# Reading the interface of a minibinder against UPF0473 protein A6M13_01190

We start with a 66-residue minibinder, two helices and a leading loop, modelled against the Caryophanon UPF0473 protein A6M13_01190.

Target sequence: MEEQTFTLQNEVGEDVTCRVVFTFDAEEHSYVLFTVVGDETGQVSALRYILDDNGELSDFADIETDEEWAMVEEVMNTIVSEFSEDQQNFITVTNEQGDDVEFQILHRFQHPETQKDYLFYGDLDDNGMVTEVFASAYASGNNGEVLDLLPIETDDEWAFVEAVLQSLQGEQ

Starting design: SLRMPSAKRRERARLERILRRIMRRLEERAREGRESGGKGPQSERVLARLRQQFEDFFQREMEKLN

A model of the two together, with the target as the first chain:
Amino acid sequence: MEEQTFTLQNEVGEDVTCRVVFTFDAEEHSYVLFTVVGDETGQVSALRYILDDNGELSDFADIETDEEWAMVEEVMNTIVSEFSEDQQNFITVTNEQGDDVEFQILHRFQHPETQKDYLFYGDLDDNGMVTEVFASAYASGNNGEVLDLLPIETDDEWAFVEAVLQSLQGEQ
Amino acid sequence: SLRMPSAKRRERARLERILRRIMRRLEERAREGRESGGKGPQSERVLARLRQQFEDFFQREMEKLN
């Protein structure tokens, strides 16, 4: 476990573990962006902090001014949106030569009866046009991330997947 | 046929993509600020500091994956 954490206390004195997302300095204060371990919403929060003598985050304080909040929220939104967009739009796969290749996710869809998840992914040329399309099933995580690509195994699956692809490629 | 790389390699690739996009956004913000006379919510000095701190943060996270 190499994630940086720190502890806050709630109103009844119980320890709440917080996972650091990002830290940054402005001219007068340093800020930590964090999530609360166990909070299923995944909401990112922010506090001021000072490093203690051991280099650990301490002396947490509330963010006070509107100007301060505007800056902190802009940094927070940048991080959250970029991580969310990457999760939604890109995967990395190893090709037959053993090289890691990045692909754009083109479409996600689910079989209406089996609930199995599928995606199309592909490469884009310099003009942003799709040059090659691949299909896979996938295992999804709690936040919609692609945890693993899974084989499309049966003729019925392939027929379903191909029908979806044809409908997306049609001009209708 | 294509396969998913290991979890560490996937996470490293993800971090590299995200850093590139963040750097592009911050440079665009800095250019917009110069063109509008510095009226953005963040000064050029703050944006330069943020770019360095994002670069440092992501490099540290990627080193954990080696």

The binder's leading loop lies along a target strand around Thr94. Helix 1 offers a row of arginines to the target's acidic Glu74, Glu82, Asp86, Asp100 and Glu102. Helix 2 lays hydrophobic side chains against the target's Phe22, Phe24, Val75, Ile79 and Phe83.

Every structure and binding effect we will see is computed, and none is measured. Each trial mutates the working design, our best binder so far.

## Trial 1: R14M and I18Y

These helix 1 mutations rank far worse. Arg14 had formed a salt bridge with the target's Asp86, and both original residues touched its Phe83. Methionine gives up the charge and tyrosine may crowd the site, but the variant has no reliable pose to check.

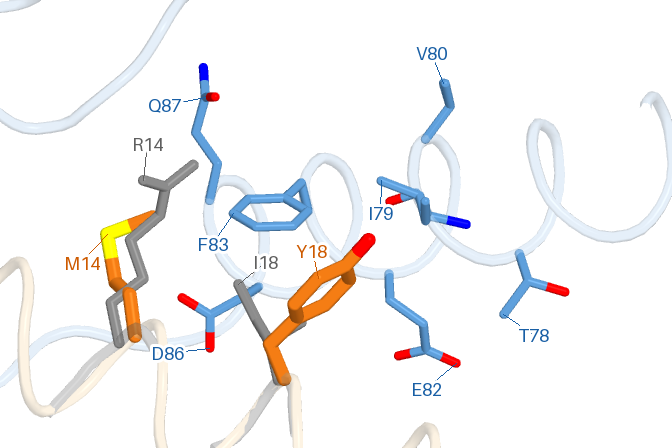
R14M and I18Y, overlaid on the earlier pose near target Glu82, Phe83 and Asp86, with old side chains gray, new ones orange and target residues blue. Only one of the repeated predictions is pictured each time, with dashes for its possible hydrogen bonds; some don't hold up in repeat predictions, and the text doesn't count them.

## Trial 2: S1Q and A13R

Predicted affinity is about the same. At the binder's tip, Gln1 keeps the backbone hydrogen bond to target Glu96. In helix 1, Arg13 still touches target Thr92 and adds a salt bridge to Asp100, while binder Ile18 leaves target Glu82. Binder Arg9 already pairs with Asp100, so the addition may be redundant.

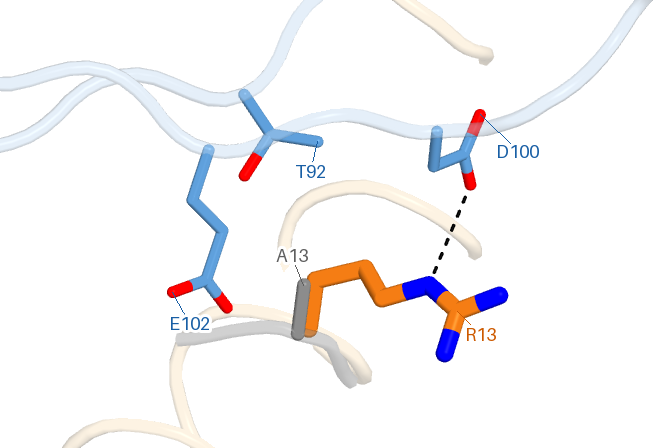
A13R beside target Thr92, Asp100 and Glu102.

## Trial 3: I18R and R29Y

Computed binding goes down sharply, and the pose becomes uncertain. In helix 1, Ile18 had nestled among the target's Glu82, Phe83 and Asp86, and Arg29 had paired with its Glu74. Despite the nearby acids, position 18 may need a compact hydrophobic residue, though neither substitution there comes alone.

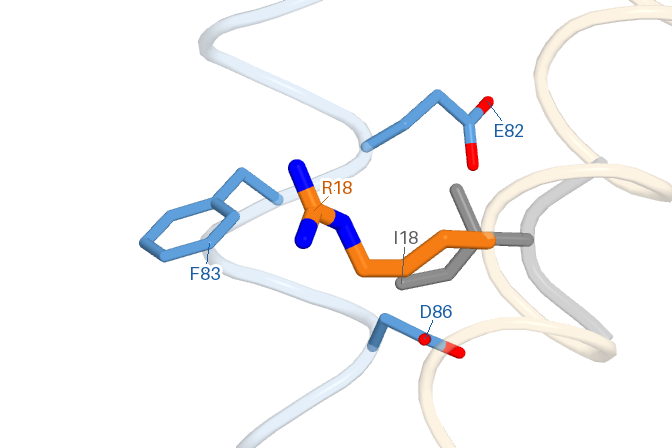
I18R beside target Glu82, Phe83 and Asp86.

## Trial 4: S1N and F57I

This pair is predicted to weaken binding, and no dependable pose emerges. Ser1 had bonded through backbone to the target's Glu96, while Phe57 in helix 2 rested against its Phe22. Losing that aromatic pairing is a plausible cause.

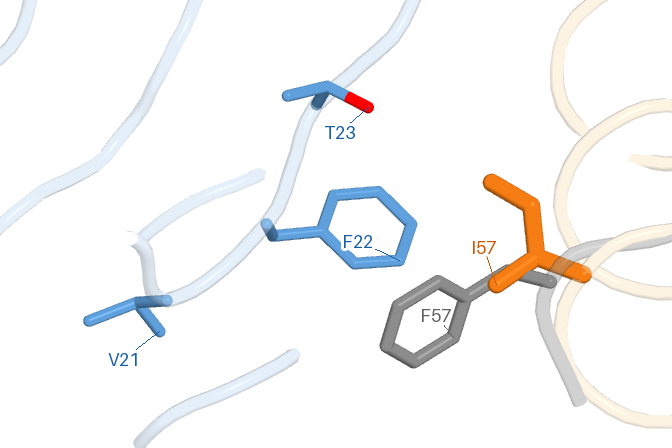
F57I beside target Val21, Phe22 and Thr23.

## Trial 5: E32Q and Q42L

The variant ranks better. In the loop between the helices, Gln42 had only grazed the target's Met71 and Glu74. Leucine settles against both, and binder Pro41 gains target Ala70. Position 32, in helix 1, makes no lasting contact either way, although removing a negative charge could help near an acidic target. Both mutations enter the working design.

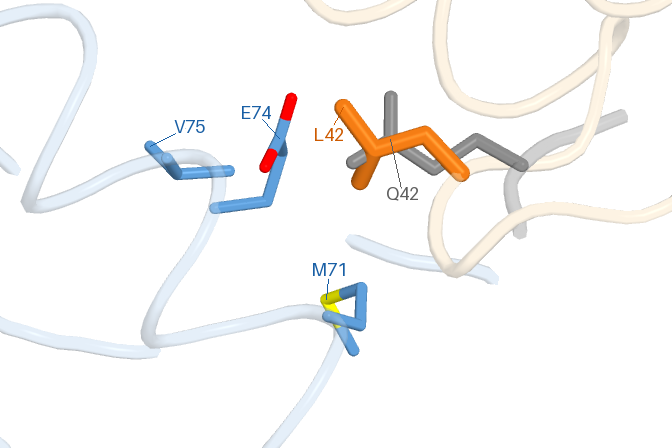
Q42L beside target Met71, Glu74 and Val75.

## Trial 6: L15F and L65R

Here predicted affinity is much lower. In helix 1, Phe15 touches target Phe83 just as leucine did, and position 65 in helix 2 stays off the interface. Binder Arg25 and Leu26 gain contacts with the target helix, while Ser1 loses its bond to target Glu96. These shifts don't explain so large a drop.

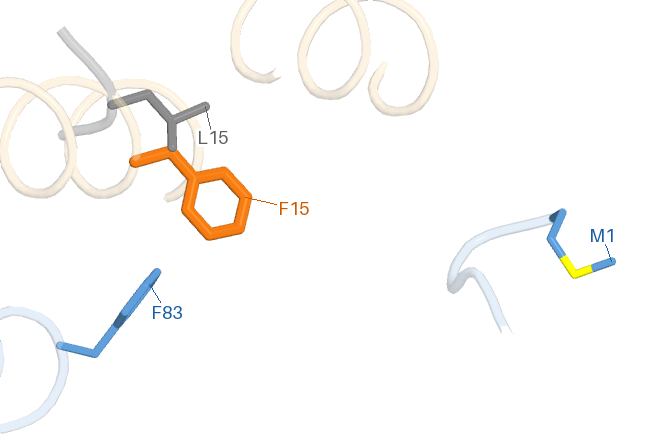
L15F beside target Met1 and Phe83.

## Trial 7: L2W and R25F

The design is predicted to bind more weakly. In the leading loop, Trp2 keeps leucine's contacts and also reaches the target's Thr94, Val101 and Phe134. In helix 1, Phe25 stays against target Thr78 but gives up arginine's salt bridge to Glu82 and hydrogen bond to Ser81. The polar losses may outweigh the extra contact, or tryptophan may fit poorly.

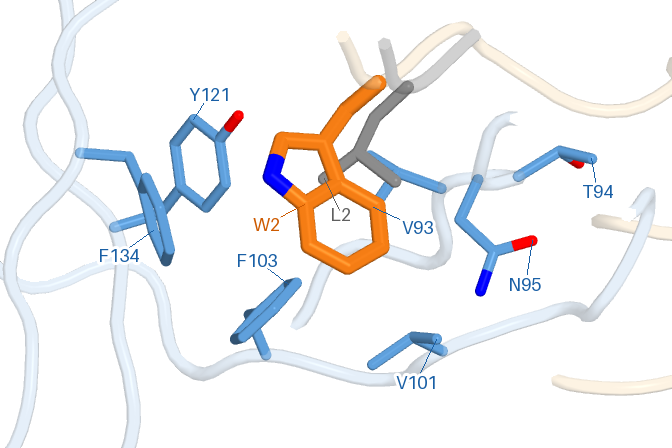
L2W among target Val93, Asn95, Phe103, Tyr121 and Phe134.

## Trial 8: S43T and R45H

Computed binding hardly moves. Loop residue 43 skims the target's Glu27 as either serine or threonine. In helix 2, His45 lies closer against Glu27 than arginine did, which seems to count for little at this edge.

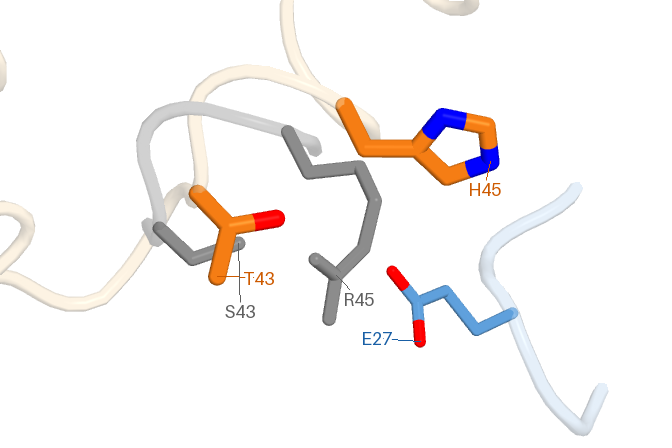
S43T and R45H beside target Glu27.

## Trial 9: M4R and F57I

These mutations rank far worse, leaving no trustworthy pose. Met4, in the leading loop, had lain against the target's Asp148 and Leu149, where a charged side chain may sit badly. Helix 2 again loses the ring facing target Phe22, so either change could be responsible.

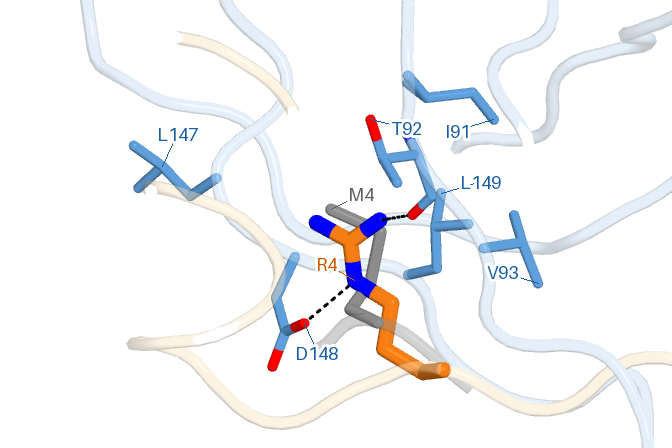
M4R near target Val93, Asp148 and Leu149.

## Trial 10: R3H and L50I

The pair is predicted to weaken binding greatly. Yet loop residue His3 keeps the backbone hydrogen bond with target Thr94, and Ile50 in helix 2 still meets target Phe24 and Val75. The contacts offer no explanation, though lost positive charge or isoleucine's weaker preference for helices might matter.

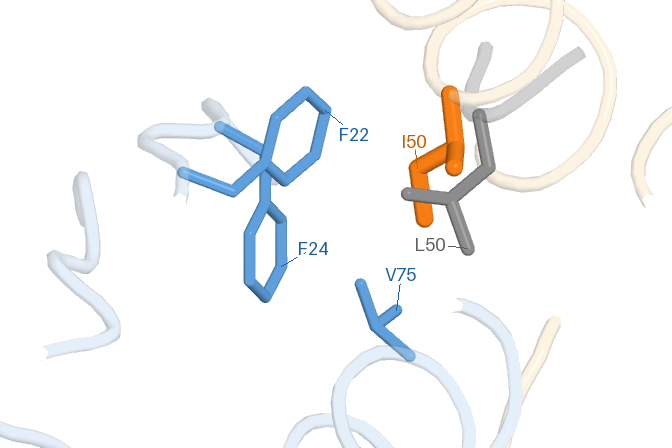
L50I beside target Phe22, Phe24 and Val75.

## Trial 11: R29I and R45M

The ranking is essentially unchanged. In helix 1, Ile29 keeps touching target Glu74 without the salt bridge. In helix 2, Met45 leans on target Glu27 and Val46 gains target Met71. Either that salt bridge is dispensable or the new contacts compensate.

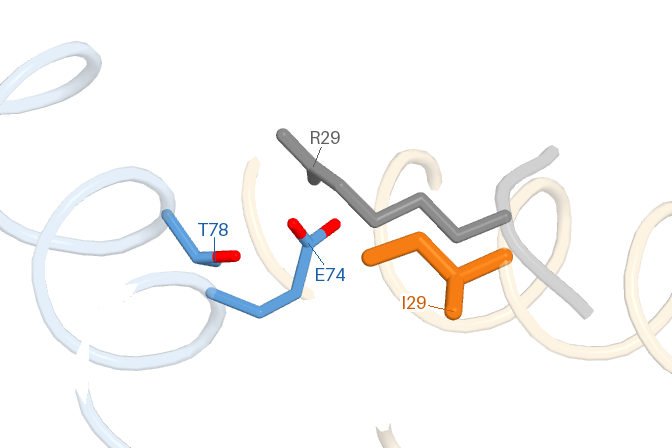
R29I beside target Glu74 and Thr78.

## Trial 12: L2P and A7P

Predicted affinity is higher. Loop residue Pro2 trades leucine's contacts with the target's Val93, Asn95, Phe103 and Tyr121 for one with Leu149. Binder Met4 gains target Val146, while Ser1 and Pro5 let go of target Glu96 and Val93, respectively. Pro7, early in helix 1, makes no lasting contact. Proline restricts the backbone, so the benefit may come from stiffening this end. We carry both mutations forward.

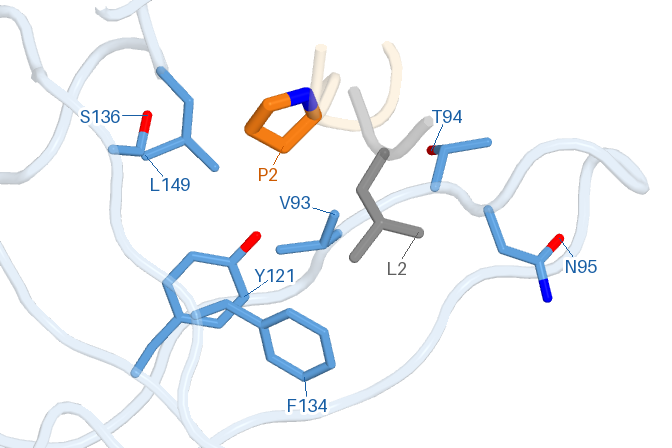
L2P near target Val93, Tyr121 and Leu149.

## Trial 13: P5A and Q53S

This variant ranks worse. Loop residue Ala5 gains a backbone hydrogen bond with target Thr92 but leaves Asp100. In helix 2, Gln53 had touched target Phe24 and bonded to the backbone of Asp25, whereas serine only meets Phe22. Binder Arg10 and Leu15 also lose their target contacts. A looser loop and a shorter polar reach could both contribute.

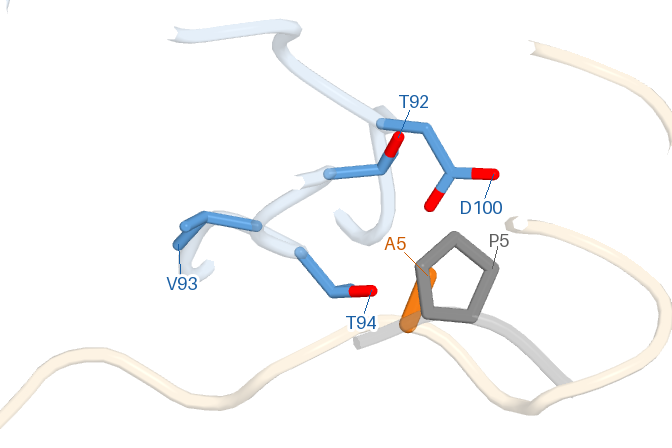
P5A beside target Thr92, Val93 and Asp100.

## Trial 14: R10T and F58H

Computed binding goes down steeply. In helix 1, Thr10 loses arginine's hydrogen bond to the backbone of target Leu147. In helix 2, His58 abandons target Phe83, as do binder Arg14 and Leu15. Despite some gains elsewhere, this suggests that the hydrophobic cluster around Phe83 matters.

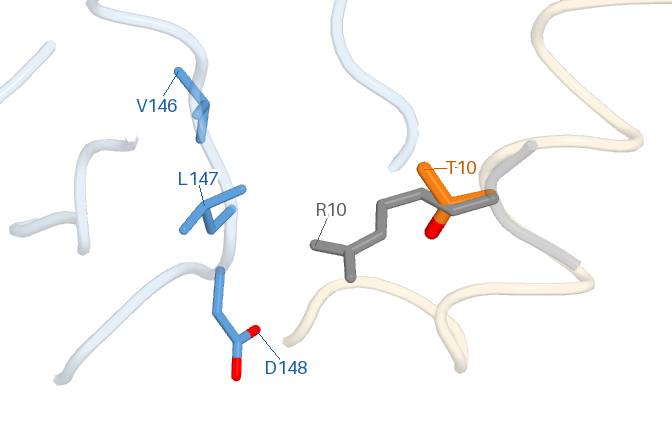
R10T beside target Val146, Leu147 and Asp148.

## Trial 15: R3H and R17Y

The design is predicted to bind far more weakly. Arg17, in helix 1, had formed salt bridges with the target's Asp86 and Glu102, bonded to Thr92 and touched Phe90. Tyrosine instead lies against target Gln104, Leu106 and Leu124, and loop residue His3 loses target Thr94. The lost network probably matters, but R3H also appeared in an earlier large drop.

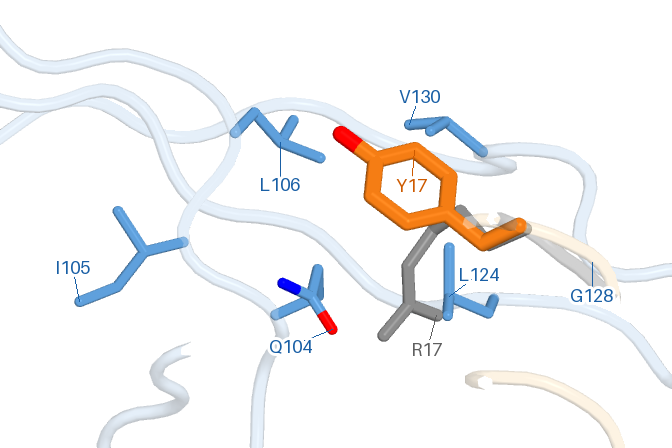
R17Y near target Gln104, Leu106 and Leu124, with the old binder overlaid on the new pose.

## Trial 16: V46Q and R51K

These helix 2 mutations are predicted to strengthen binding. Val46 had no lasting target contact, whereas glutamine bonds to the backbone of target Asp25 and touches Ala26. Position 51 stays off the interface, and binder Arg25 loses its bond to target Ser81. Glutamine's longer, polar side chain is the likelier contributor, and we keep both.

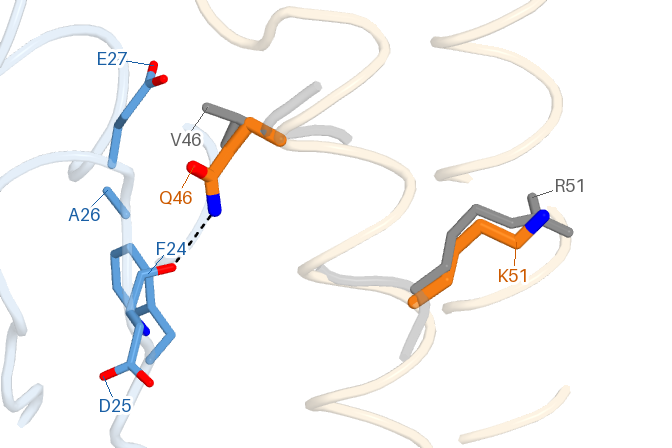
V46Q and R51K, shown with target Phe24, Asp25, Ala26 and Glu27.

## What this target wants from a binder

The best design combines L2P, A7P, E32Q, Q42L, V46Q and R51K. It ranks far better than the start, with a confidently predicted interface.

Final design: SPRMPSPKRRERARLERILRRIMRRLEERARQGRESGGKGPLSERQLARLKQQFEDFFQREMEKLN

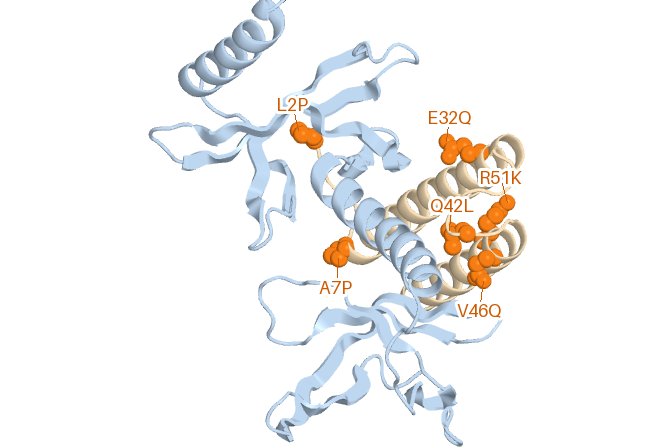
The final complex, with the target pale blue, the binder pale orange and the changed side chains as orange spheres.

Because mutations came in pairs, each position's role remains an inference. The predictions favor a hydrophobic center, with binder Leu15, Ile18 and Phe58 around target Phe83, Phe54 and Phe57 against target Phe22, and Leu50 against target Phe24 and Val75. Beside it, they favor arginines at binder positions 14, 17 and 25, paired with target Asp86, Glu102 and Glu82.

At the edges, they favor leucine at binder position 42 against target Met71, and long hydrogen-bond donors that reach target backbone: Gln46 and Gln53 to Asp25, and Arg10 to Leu147. The binder's leading end does best rich in proline, with Arg3 and Met4 retained. Binder positions 13, 29, 43 and 45 appear more tolerant.

The predictions argue against enlarging Leu15 or Ile18, giving up the rings at 57 and 58, or trading the central arginines for uncharged side chains. Extra contacts alone are no guarantee of tighter predicted binding.